The target is a limonene-1,2-epoxide hydrolase family protein from Nevskia, possibly one domain of it, with the sequence: MTAQQTVEAFIANWPKADRFYPCVREYFTADCLYENIGVSKTTGPEEAIAWFTMMSTQLPFVSIDVDMLAIAAVGDTVLTERIDYLKDKDGNTLLTIPLMGIFKLRDGKICEWRDYFDTTPFKG

The starting binder is a nanobody (VHH), numbered sequentially along its chain, with the sequence: DVQLQESGGGLVQAGGSLRLSCAASGSLSDFFTVGWWRQAPGKEREFVARILFGDDTELADSVKGRFTISIDSAENTLALQMNRLKPEDTAVYYCFARFLDKYWGQGTQVTVSS

Predicted starting complex, target first:
């Protein structure tokens, strides 16, 4: 699969509540750097899952619907413009996040993922 | 559910110092924002100081150079060091924590006499 196809396959898991944590384990390298810019940094799939779990105690999302506005690849780097919709178990949208995301691949797995979004709503 | 408990308020003469502390029942590192707001009688609650994830520190202009905010990771407490206090600093001071949900402490009174 191309780098872009791998990222698209990864994100295709997010709307499915029973696939979100498993796909992180499946697609991440053991040393994957996952960053929400100005918000969080994790290394490896288990730290990322722990962070998502902690976030779900504050906002009980179980899945993420994605509107992919643009996607492009330069070698093993994939650039995405997305709107992420965090959904509860009943399908209600709890949070809508427009963002730009960068993915870097190594040996067919994600080794770096950085999401850039407006953090002003979380300051106060 | 996160609970925040302030301490260290009191009466102090102008020019004096106080140190406020806030104990949290959950890890302060789990929040995007931890900080202090204050409310004087008849006024709206106003921002004083905060620490953003990534250790960015922000202070209101009225307290810059006089107040310092810090986290003690070992004790899981948020502190506000208030120096060169002025009567205008008289307010109830609230500990605040937020990521997706907002959490407030009960407040601690700071009274600065001339």
């Amino acid at each position: 699969m191309t780098a872009q196809q791998t990222v698209e396959a990864f994100i295709a898991n997010w709307p499915k509540a029973d696939r979100f944590y498993p796909c992180v384990r499946e697609y991440f390298t053991a040393d994957c750097l996952y960053e929400n810019i100005g918000v969080s940094k994790t290394t490896g799939p288990e730290e990322a899952i722990a962070w998502f779990t902690m976030m779900s105690t504050q906002l009980p999302f179980v899945s993420i619907d994605v509107d992919m506005l643009a996607i492009a690849a330069v070698g093993d780097t994939v650039l995405t413009e997305r709107i992420d919709y965090l959904k509860d178990k009943d399908g209600n949208t709890l949070l809508t996040i427009p963002l730009m995301g960068i993915f870097k691949l190594r040996d067919g797995k994600i080794c770096e993922w950085r999401d850039y979004f407006d953090t002003t709503p979380f300051k106060g | 559910d996160v609970q925040l408990q302030e301490s260290g308020g009191g009466l102090v003469q102008a020019g004096g110092s106080l140190r406020l502390s806030c104990a949290a029942s959950g890890s302060l590192s789990d929040f995007f924002t931890v900080g202090w707001w204050r409310q004087a009688p008849g006024k709206e609650r106003e921002f004083v100081a905060r620490i953003l994830f990534g250790d960015d520190t922000e202070l209101a202009d009225s307290v810059k150079g006089r107040f310092t905010i810090s986290i003690d990771s070992a004790e899981n407490t948020l502190a506000l060091q208030m120096n060169r206090l002025k009567p205008e600093d008289t307010a109830v001071y609230y500990c605040f924590a937020r990521f997706l949900d907002k959490y407030w402490g009960q407040g601690t009174q700071v009274t600065v006499s001339s």

The site on the target comprises helical residues (Trp51, Met54, Met55, Thr57, Gln58 and Pro121 to Lys123), strand residues (Val39 to Lys41, Leu94 and Leu95) and the loop residues Gly38, Leu59, Thr119 and Gly124. All structures and outcomes are computed, with binding judged by scoring predicted interfaces rather than by experiment. Each mutant is made from, and compared with, the best binder so far, termed the parent sequence.

The R50Q mutant is inferior by the score. In the parent, Arg50 of CDR2 lies against the target's Lys123 and hydrogen-bonds to its backbone. Glutamine can also donate hydrogen bonds, but it is shorter and neutral, and may be unable to reach the same partner. The mutant has no reliably modelled binding mode, so this explanation is an inference.

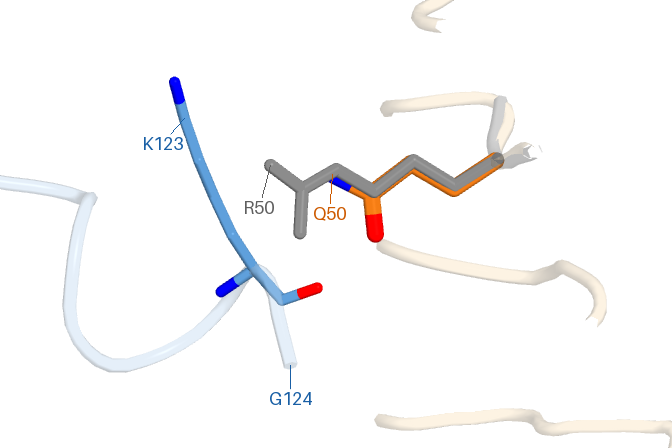
R50Q overlaid on the parent's pose near target Lys123 and Gly124, with the old side chain gray, the new one orange and target residues blue. Throughout, dashed lines are the polar contacts of just the one model drawn; a bond that most other predictions lack is treated as absent in the text.

The CDR1 substitution T33D is predicted to be damaging. Thr33 forms hydrogen bonds to the backbone of target Phe122 and Lys123 and packs against the lysine. The mutant cannot be placed with confidence. Although an acid near a lysine might seem attractive, aspartate lacks the hydroxyl donor of threonine and would be a poor partner for backbone carbonyls.

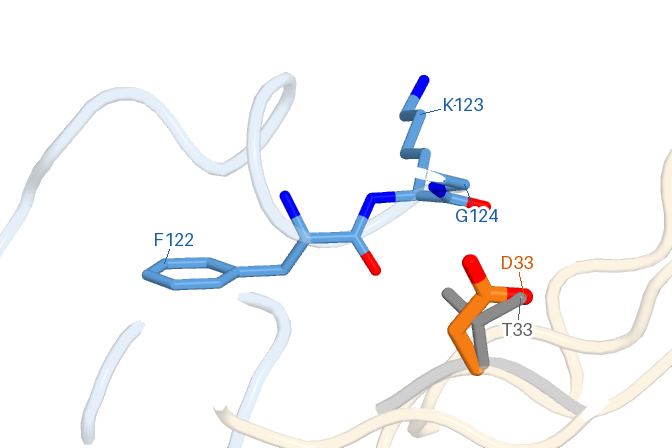
T33D overlaid on the parent's pose, with target Phe122, Lys123 and Gly124.

The double mutant F32V/R98T is disfavored by the calculation. Phe32 in CDR1 contacts Val39, Thr119, Phe122 and Lys123 of the target, while Arg98 in CDR3 rests on target Phe122 and hydrogen-bonds to the backbone of Pro121 and Gly124. Both replacements are much shorter and probably fall short of these partners. No dependable pose emerges, and the loss cannot be assigned to either substitution.

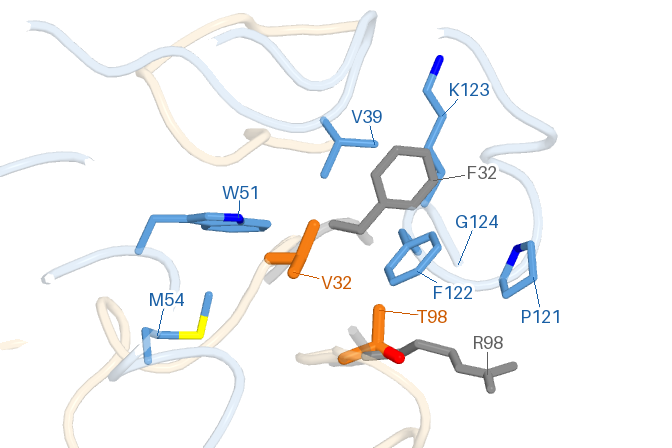
F32V and R98T, with target residues including Val39 and Pro121 to Gly124.

Together, D30V and T57I are predicted to be advantageous. In CDR1, Asp30 touches only the target's Met54, whereas Val30 also reaches its Gln58, and a nonpolar side chain plausibly suits the methionine better than a carboxylate does. Binder position 57, in CDR2, makes no consistent target contact as either residue. Elsewhere, Arg98, Phe99 and Leu100 gain packing on target Gly124, Leu59 and Leu94, respectively, while Phe32, Phe53 and Phe99 lose it on target Lys123, Ser40 and Val39. The contacts point to position 30, but neither substitution is tested alone. Both enter the parent sequence.

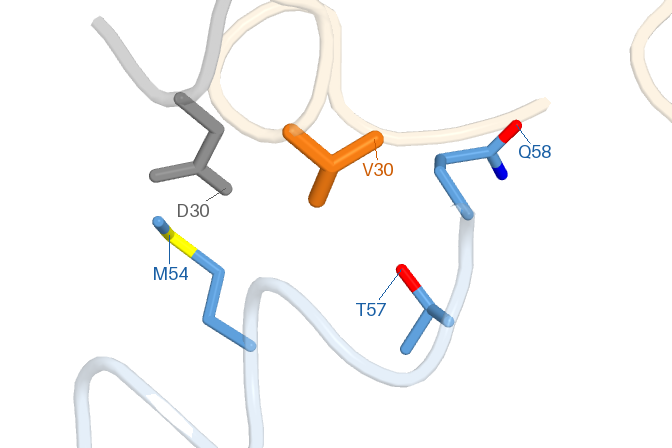
D30V, with target Met54, Thr57 and Gln58.

L100Q, in CDR3, is inferior to this new parent by the score. Leu100 packs against the target's Leu59 and Leu94. Gln100 gives up that packing and instead forms a hydrogen bond to the Leu94 backbone. The polar contact apparently does not compensate for the loss of a hydrophobic side chain between two leucines.

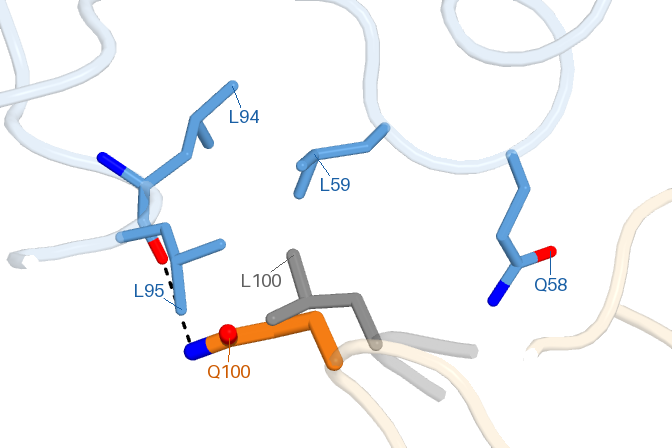
L100Q, with target Gln58, Leu59, Leu94 and Leu95.

The calculation strongly disfavors the CDR3 pair F99L/K102R. Phe99 sits among Met55, Leu59 and Phe122 of the target, whereas Lys102 only grazes target Gly124. The mutant's placement is uncertain. Leucine may fill this hydrophobic patch less completely than an aromatic ring, although a contribution from Arg102 cannot be excluded.

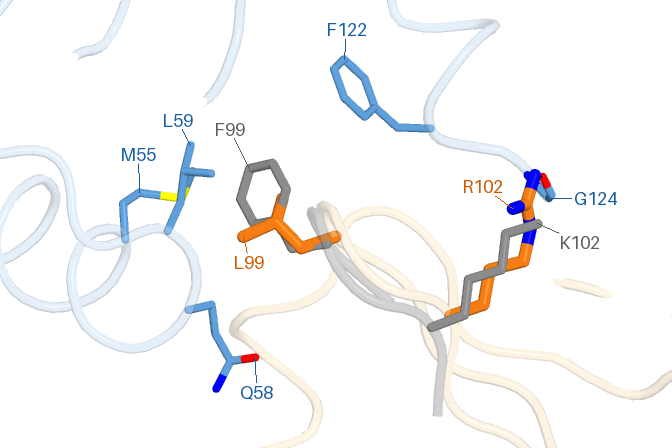
F99L and K102R, with target Met55, Gln58, Leu59, Phe122 and Gly124.

F31L is predicted to be highly damaging. The only target contact of Phe31, in CDR1, is with Gln58, yet the leucine mutant yields no trustworthy pose. So modest a contact does not explain the size of the effect, and the ring may also help to shape its own loop.

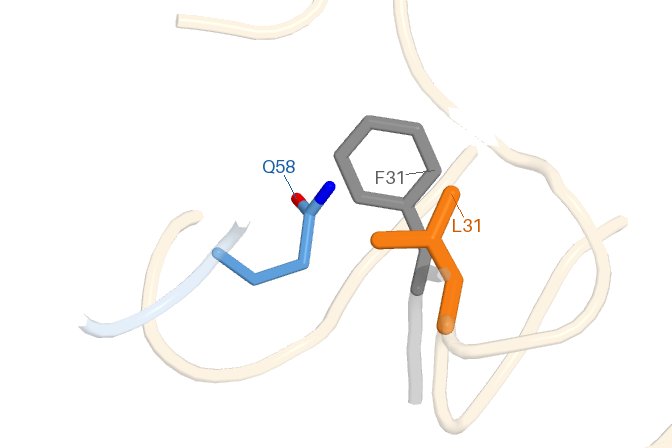
F31L, with target Gln58.

By the score, the R98L mutant is greatly inferior. Arg98 combines packing on target Phe122 and Gly124 with hydrogen bonds to the backbone of Pro121 and Gly124. Leucine retains some nonpolar bulk but has no side-chain donors, and no convincing complex is modelled. This single substitution shows that position 98 is sensitive in itself, probably because the guanidinium group secures the end of the target chain.

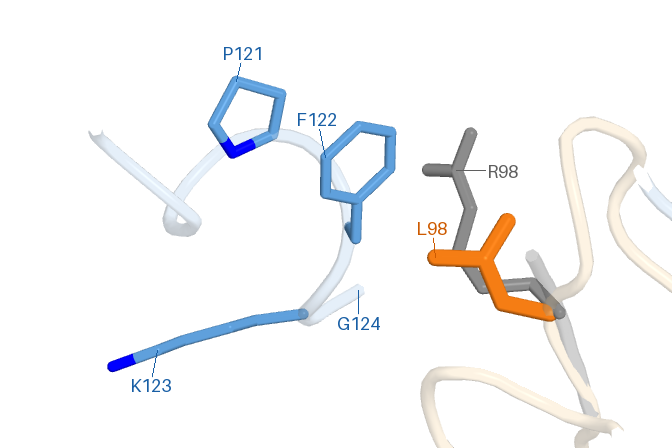
R98L overlaid on the parent's pose, with target Pro121 to Gly124.

The substitution F32Q is strongly disfavored by the calculation. In the current parent, the Phe32 ring spans target Val39, Thr119 and Phe122, a largely nonpolar surface. The mutant's binding mode is unresolved, but a flexible polar amide is likely to cover that surface poorly compared with a broad hydrophobic ring.

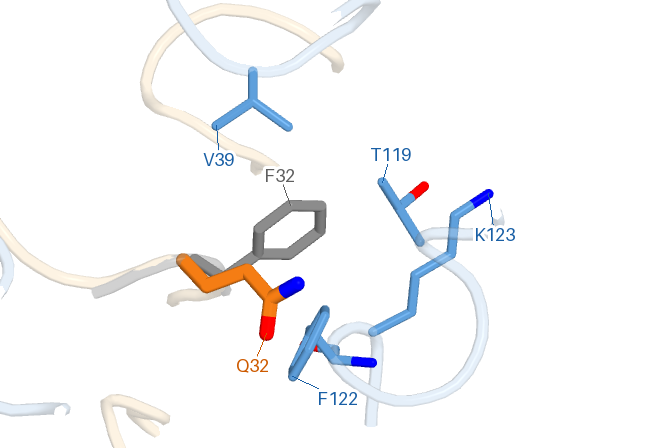
F32Q overlaid on the parent's pose, with target Val39, Thr119, Phe122 and Lys123.

Combining F32V with L100S is predicted to be severely damaging. Valine shrinks the side chain that meets target Val39, Thr119 and Phe122, and serine removes most of the one that meets target Leu59 and Leu94. The complex is no longer predicted with confidence. The result agrees with a need for hydrophobic bulk at both positions, without showing how much each contributes.

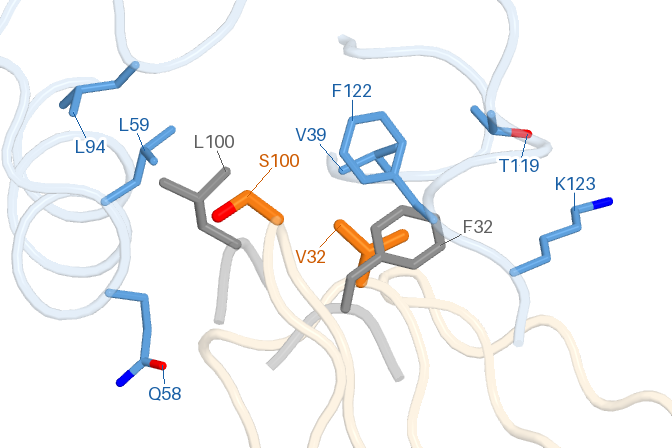
F32V and L100S, with target residues including Val39, Leu59, Leu94 and Phe122.

The F99Y mutant is far inferior by the score. Tyrosine keeps the ring that Phe99 presents to target Met55, Leu59 and Phe122 and adds only a hydroxyl, yet no secure pose is found. The hydroxyl may be too bulky for this space, or may be buried without a partner. Taken with the mutant containing F99L, this suggests that both shape and nonpolar character matter here.

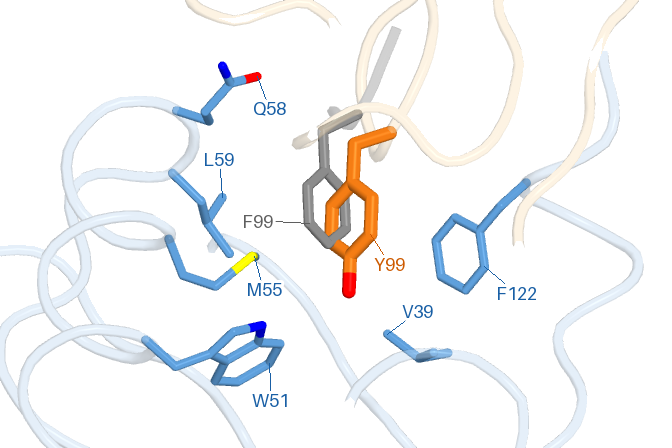
F99Y, with target residues including Trp51, Met55, Leu59 and Phe122.

F96T, in CDR3, is heavily disfavored by the calculation. Phe96 packs against the target's Gly124, and the threonine mutant has no well-defined position on the target. Because glycine has no side chain, a large ring can lie close against its backbone, which threonine probably cannot reach. A role for Phe96 in supporting the binder's fold is also possible.

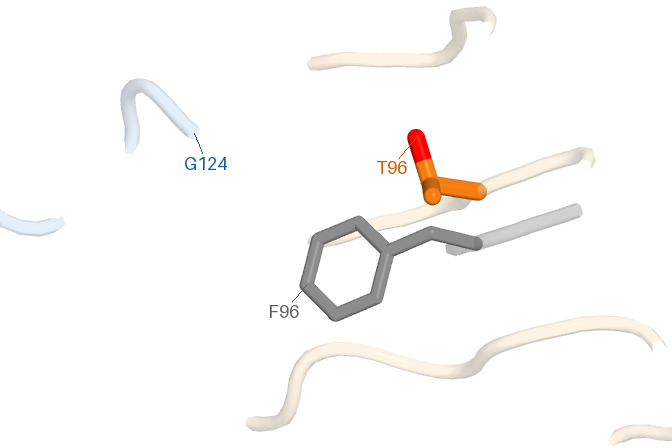
F96T, with target Gly124.

The CDR2 substitution F53M is predicted to be highly advantageous. Phe53 packs only on target Val39 in the parent, while Met53 keeps that contact and extends to target Met55. A slender, flexible thioether side chain may follow this hydrophobic surface more closely than a rigid ring can. The mutant becomes the parent sequence.

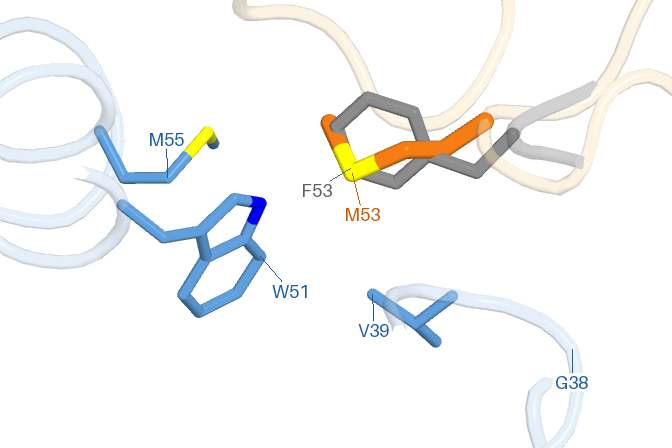
F53M, with target Gly38, Val39, Trp51 and Met55.

Relative to that parent, E58L is markedly inferior by the score. The binder's Glu58, in CDR2, forms a salt bridge with target Lys123. Leucine cannot make this interaction, and the mutant is not docked reliably. The acid may matter all the more because the binder's Arg50 brings a second positive charge near the same lysine.

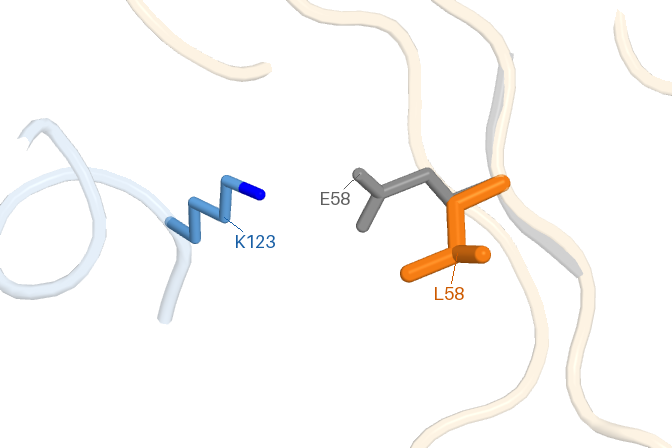
E58L overlaid on the parent's pose, with target Lys123.

The calculation favors G54L, also in CDR2. Gly54 makes a backbone-to-backbone hydrogen bond with target Gly38, and Leu54 replaces it with packing on Gly38 and Val39. Meanwhile, the binder's Phe99 regains contact with target Val39, and Leu100 loses contact with target Leu94. The added nonpolar coverage around Val39 appears to outweigh these losses, and the substitution is carried into the parent sequence.

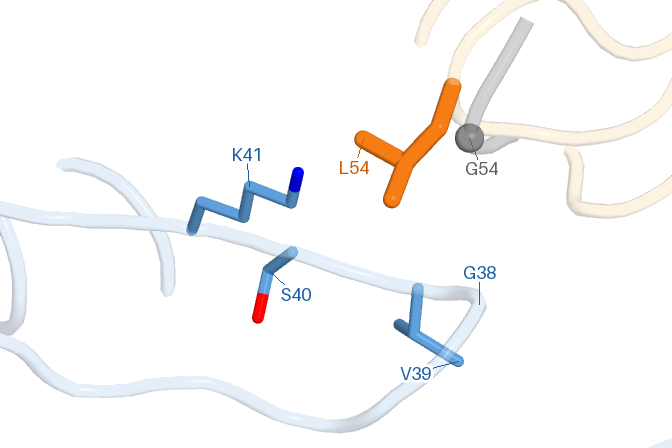
G54L, with target Gly38, Val39, Ser40 and Lys41.

The double mutant E58S/R98K is predicted to be very damaging. Serine removes the charge that pairs with target Lys123. Lysine conserves the charge of Arg98, but its single amino group may not bridge the backbone of target Pro121 and Gly124 as guanidinium does. With both changed and no credible pose, lysine at position 98 cannot be judged separately.

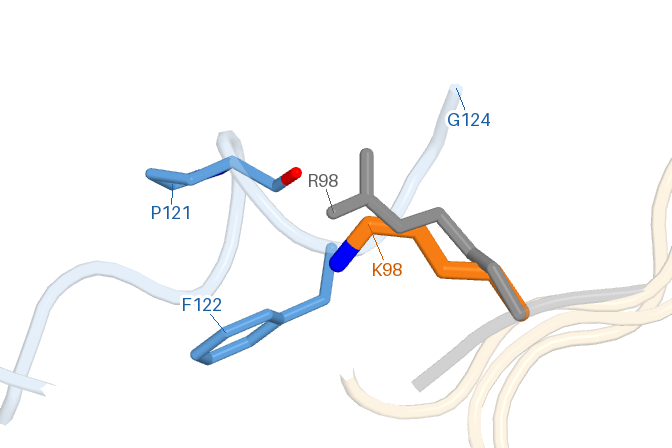
R98K overlaid on the parent's pose, with target Pro121, Phe122 and Gly124.

T33I together with E58D is strongly disfavored by the calculation. Isoleucine keeps the branched shape of Thr33 but lacks the hydroxyl presumably responsible for its hydrogen bond to the target Phe122 backbone. Aspartate keeps the charge of Glu58 but has less reach toward target Lys123. The modelled arrangement is uncertain, and either substitution could be responsible.

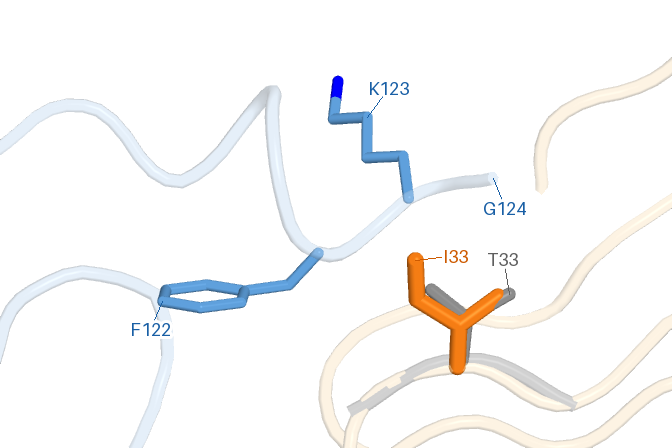
T33I overlaid on the parent's pose, with target Phe122, Lys123 and Gly124.

The score ranks the L52G mutant as greatly inferior. Leu52, in CDR2, packs against target Lys123, whose long aliphatic stem offers a nonpolar surface. The glycine mutant produces no reliable complex. Removing the side chain probably leaves the lysine less enclosed, and it may also make the loop more flexible.

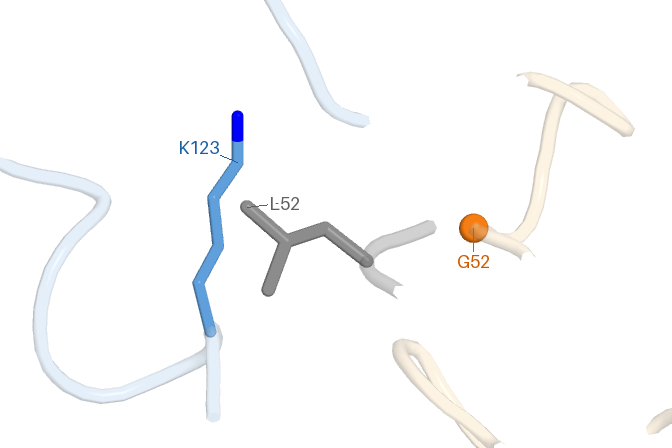
L52G, with target Lys123.

L100I is predicted to be tolerated, with essentially no change in the score. Leu100 now contacts target Leu59 and Leu95, and Ile100 keeps both while adding Leu94. In contrast to glutamine, isoleucine preserves hydrophobic character, which seems to matter more here than the exact branching. The extra contact brings no clear gain, and the parent sequence retains leucine.

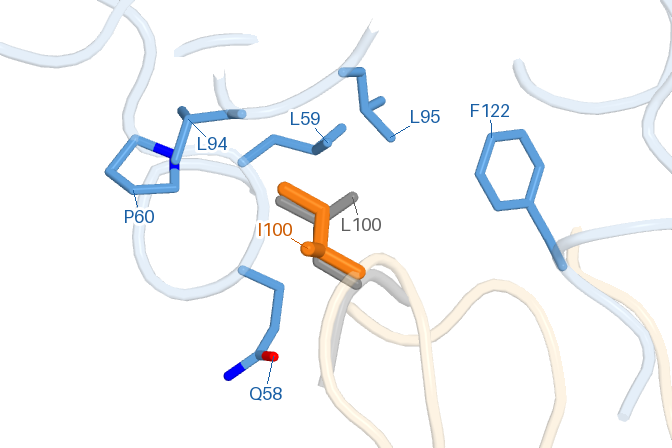
L100I, with target residues including Leu59, Leu94, Leu95 and Phe122.

The best design therefore carries D30V, F53M, G54L and T57I. It is far superior to the starting nanobody by the score, and its interface is predicted with confidence. Its sequence is: DVQLQESGGGLVQAGGSLRLSCAASGSLSVFFTVGWWRQAPGKEREFVARILMLDDIELADSVKGRFTISIDSAENTLALQMNRLKPEDTAVYYCFARFLDKYWGQGTQVTVSS

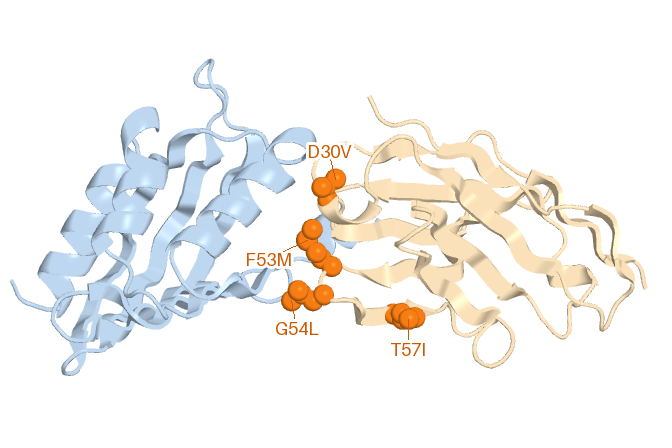
The complete final complex, with the target pale blue, the binder pale orange and side chains that differ from the start shown as orange spheres.

The predictions favor a binder that grips the target's Pro121 to Gly124 segment with precisely placed polar groups. On the binder, these are Thr33, Arg50 and Arg98 for hydrogen bonds to the target backbone, and Glu58 for the salt bridge to target Lys123. Leu52 supplies nonpolar packing against that lysine, and Phe96 lies with the framework residue Trp37 against target Gly124. Every substitution tried at the four polar positions is disfavored, although the charge-conserving ones appear only in double mutants.

Beside this segment, the calculation favors hydrophobic coverage of target Val39, Met54, Met55, Leu59, Leu95 and Phe122. Phenylalanine is preferred at binder positions 31, 32 and 99, and either leucine or isoleucine serves at 100. The predicted gains come from flexible methionine at 53, leucine at 54 and, jointly with Ile57, valine at 30. The changes to avoid are polar groups at 32, 99 or 100, even a single added hydroxyl at 99, smaller side chains at 31, 52 or 96, and the loss of the donors and the acid that hold the end of the target chain.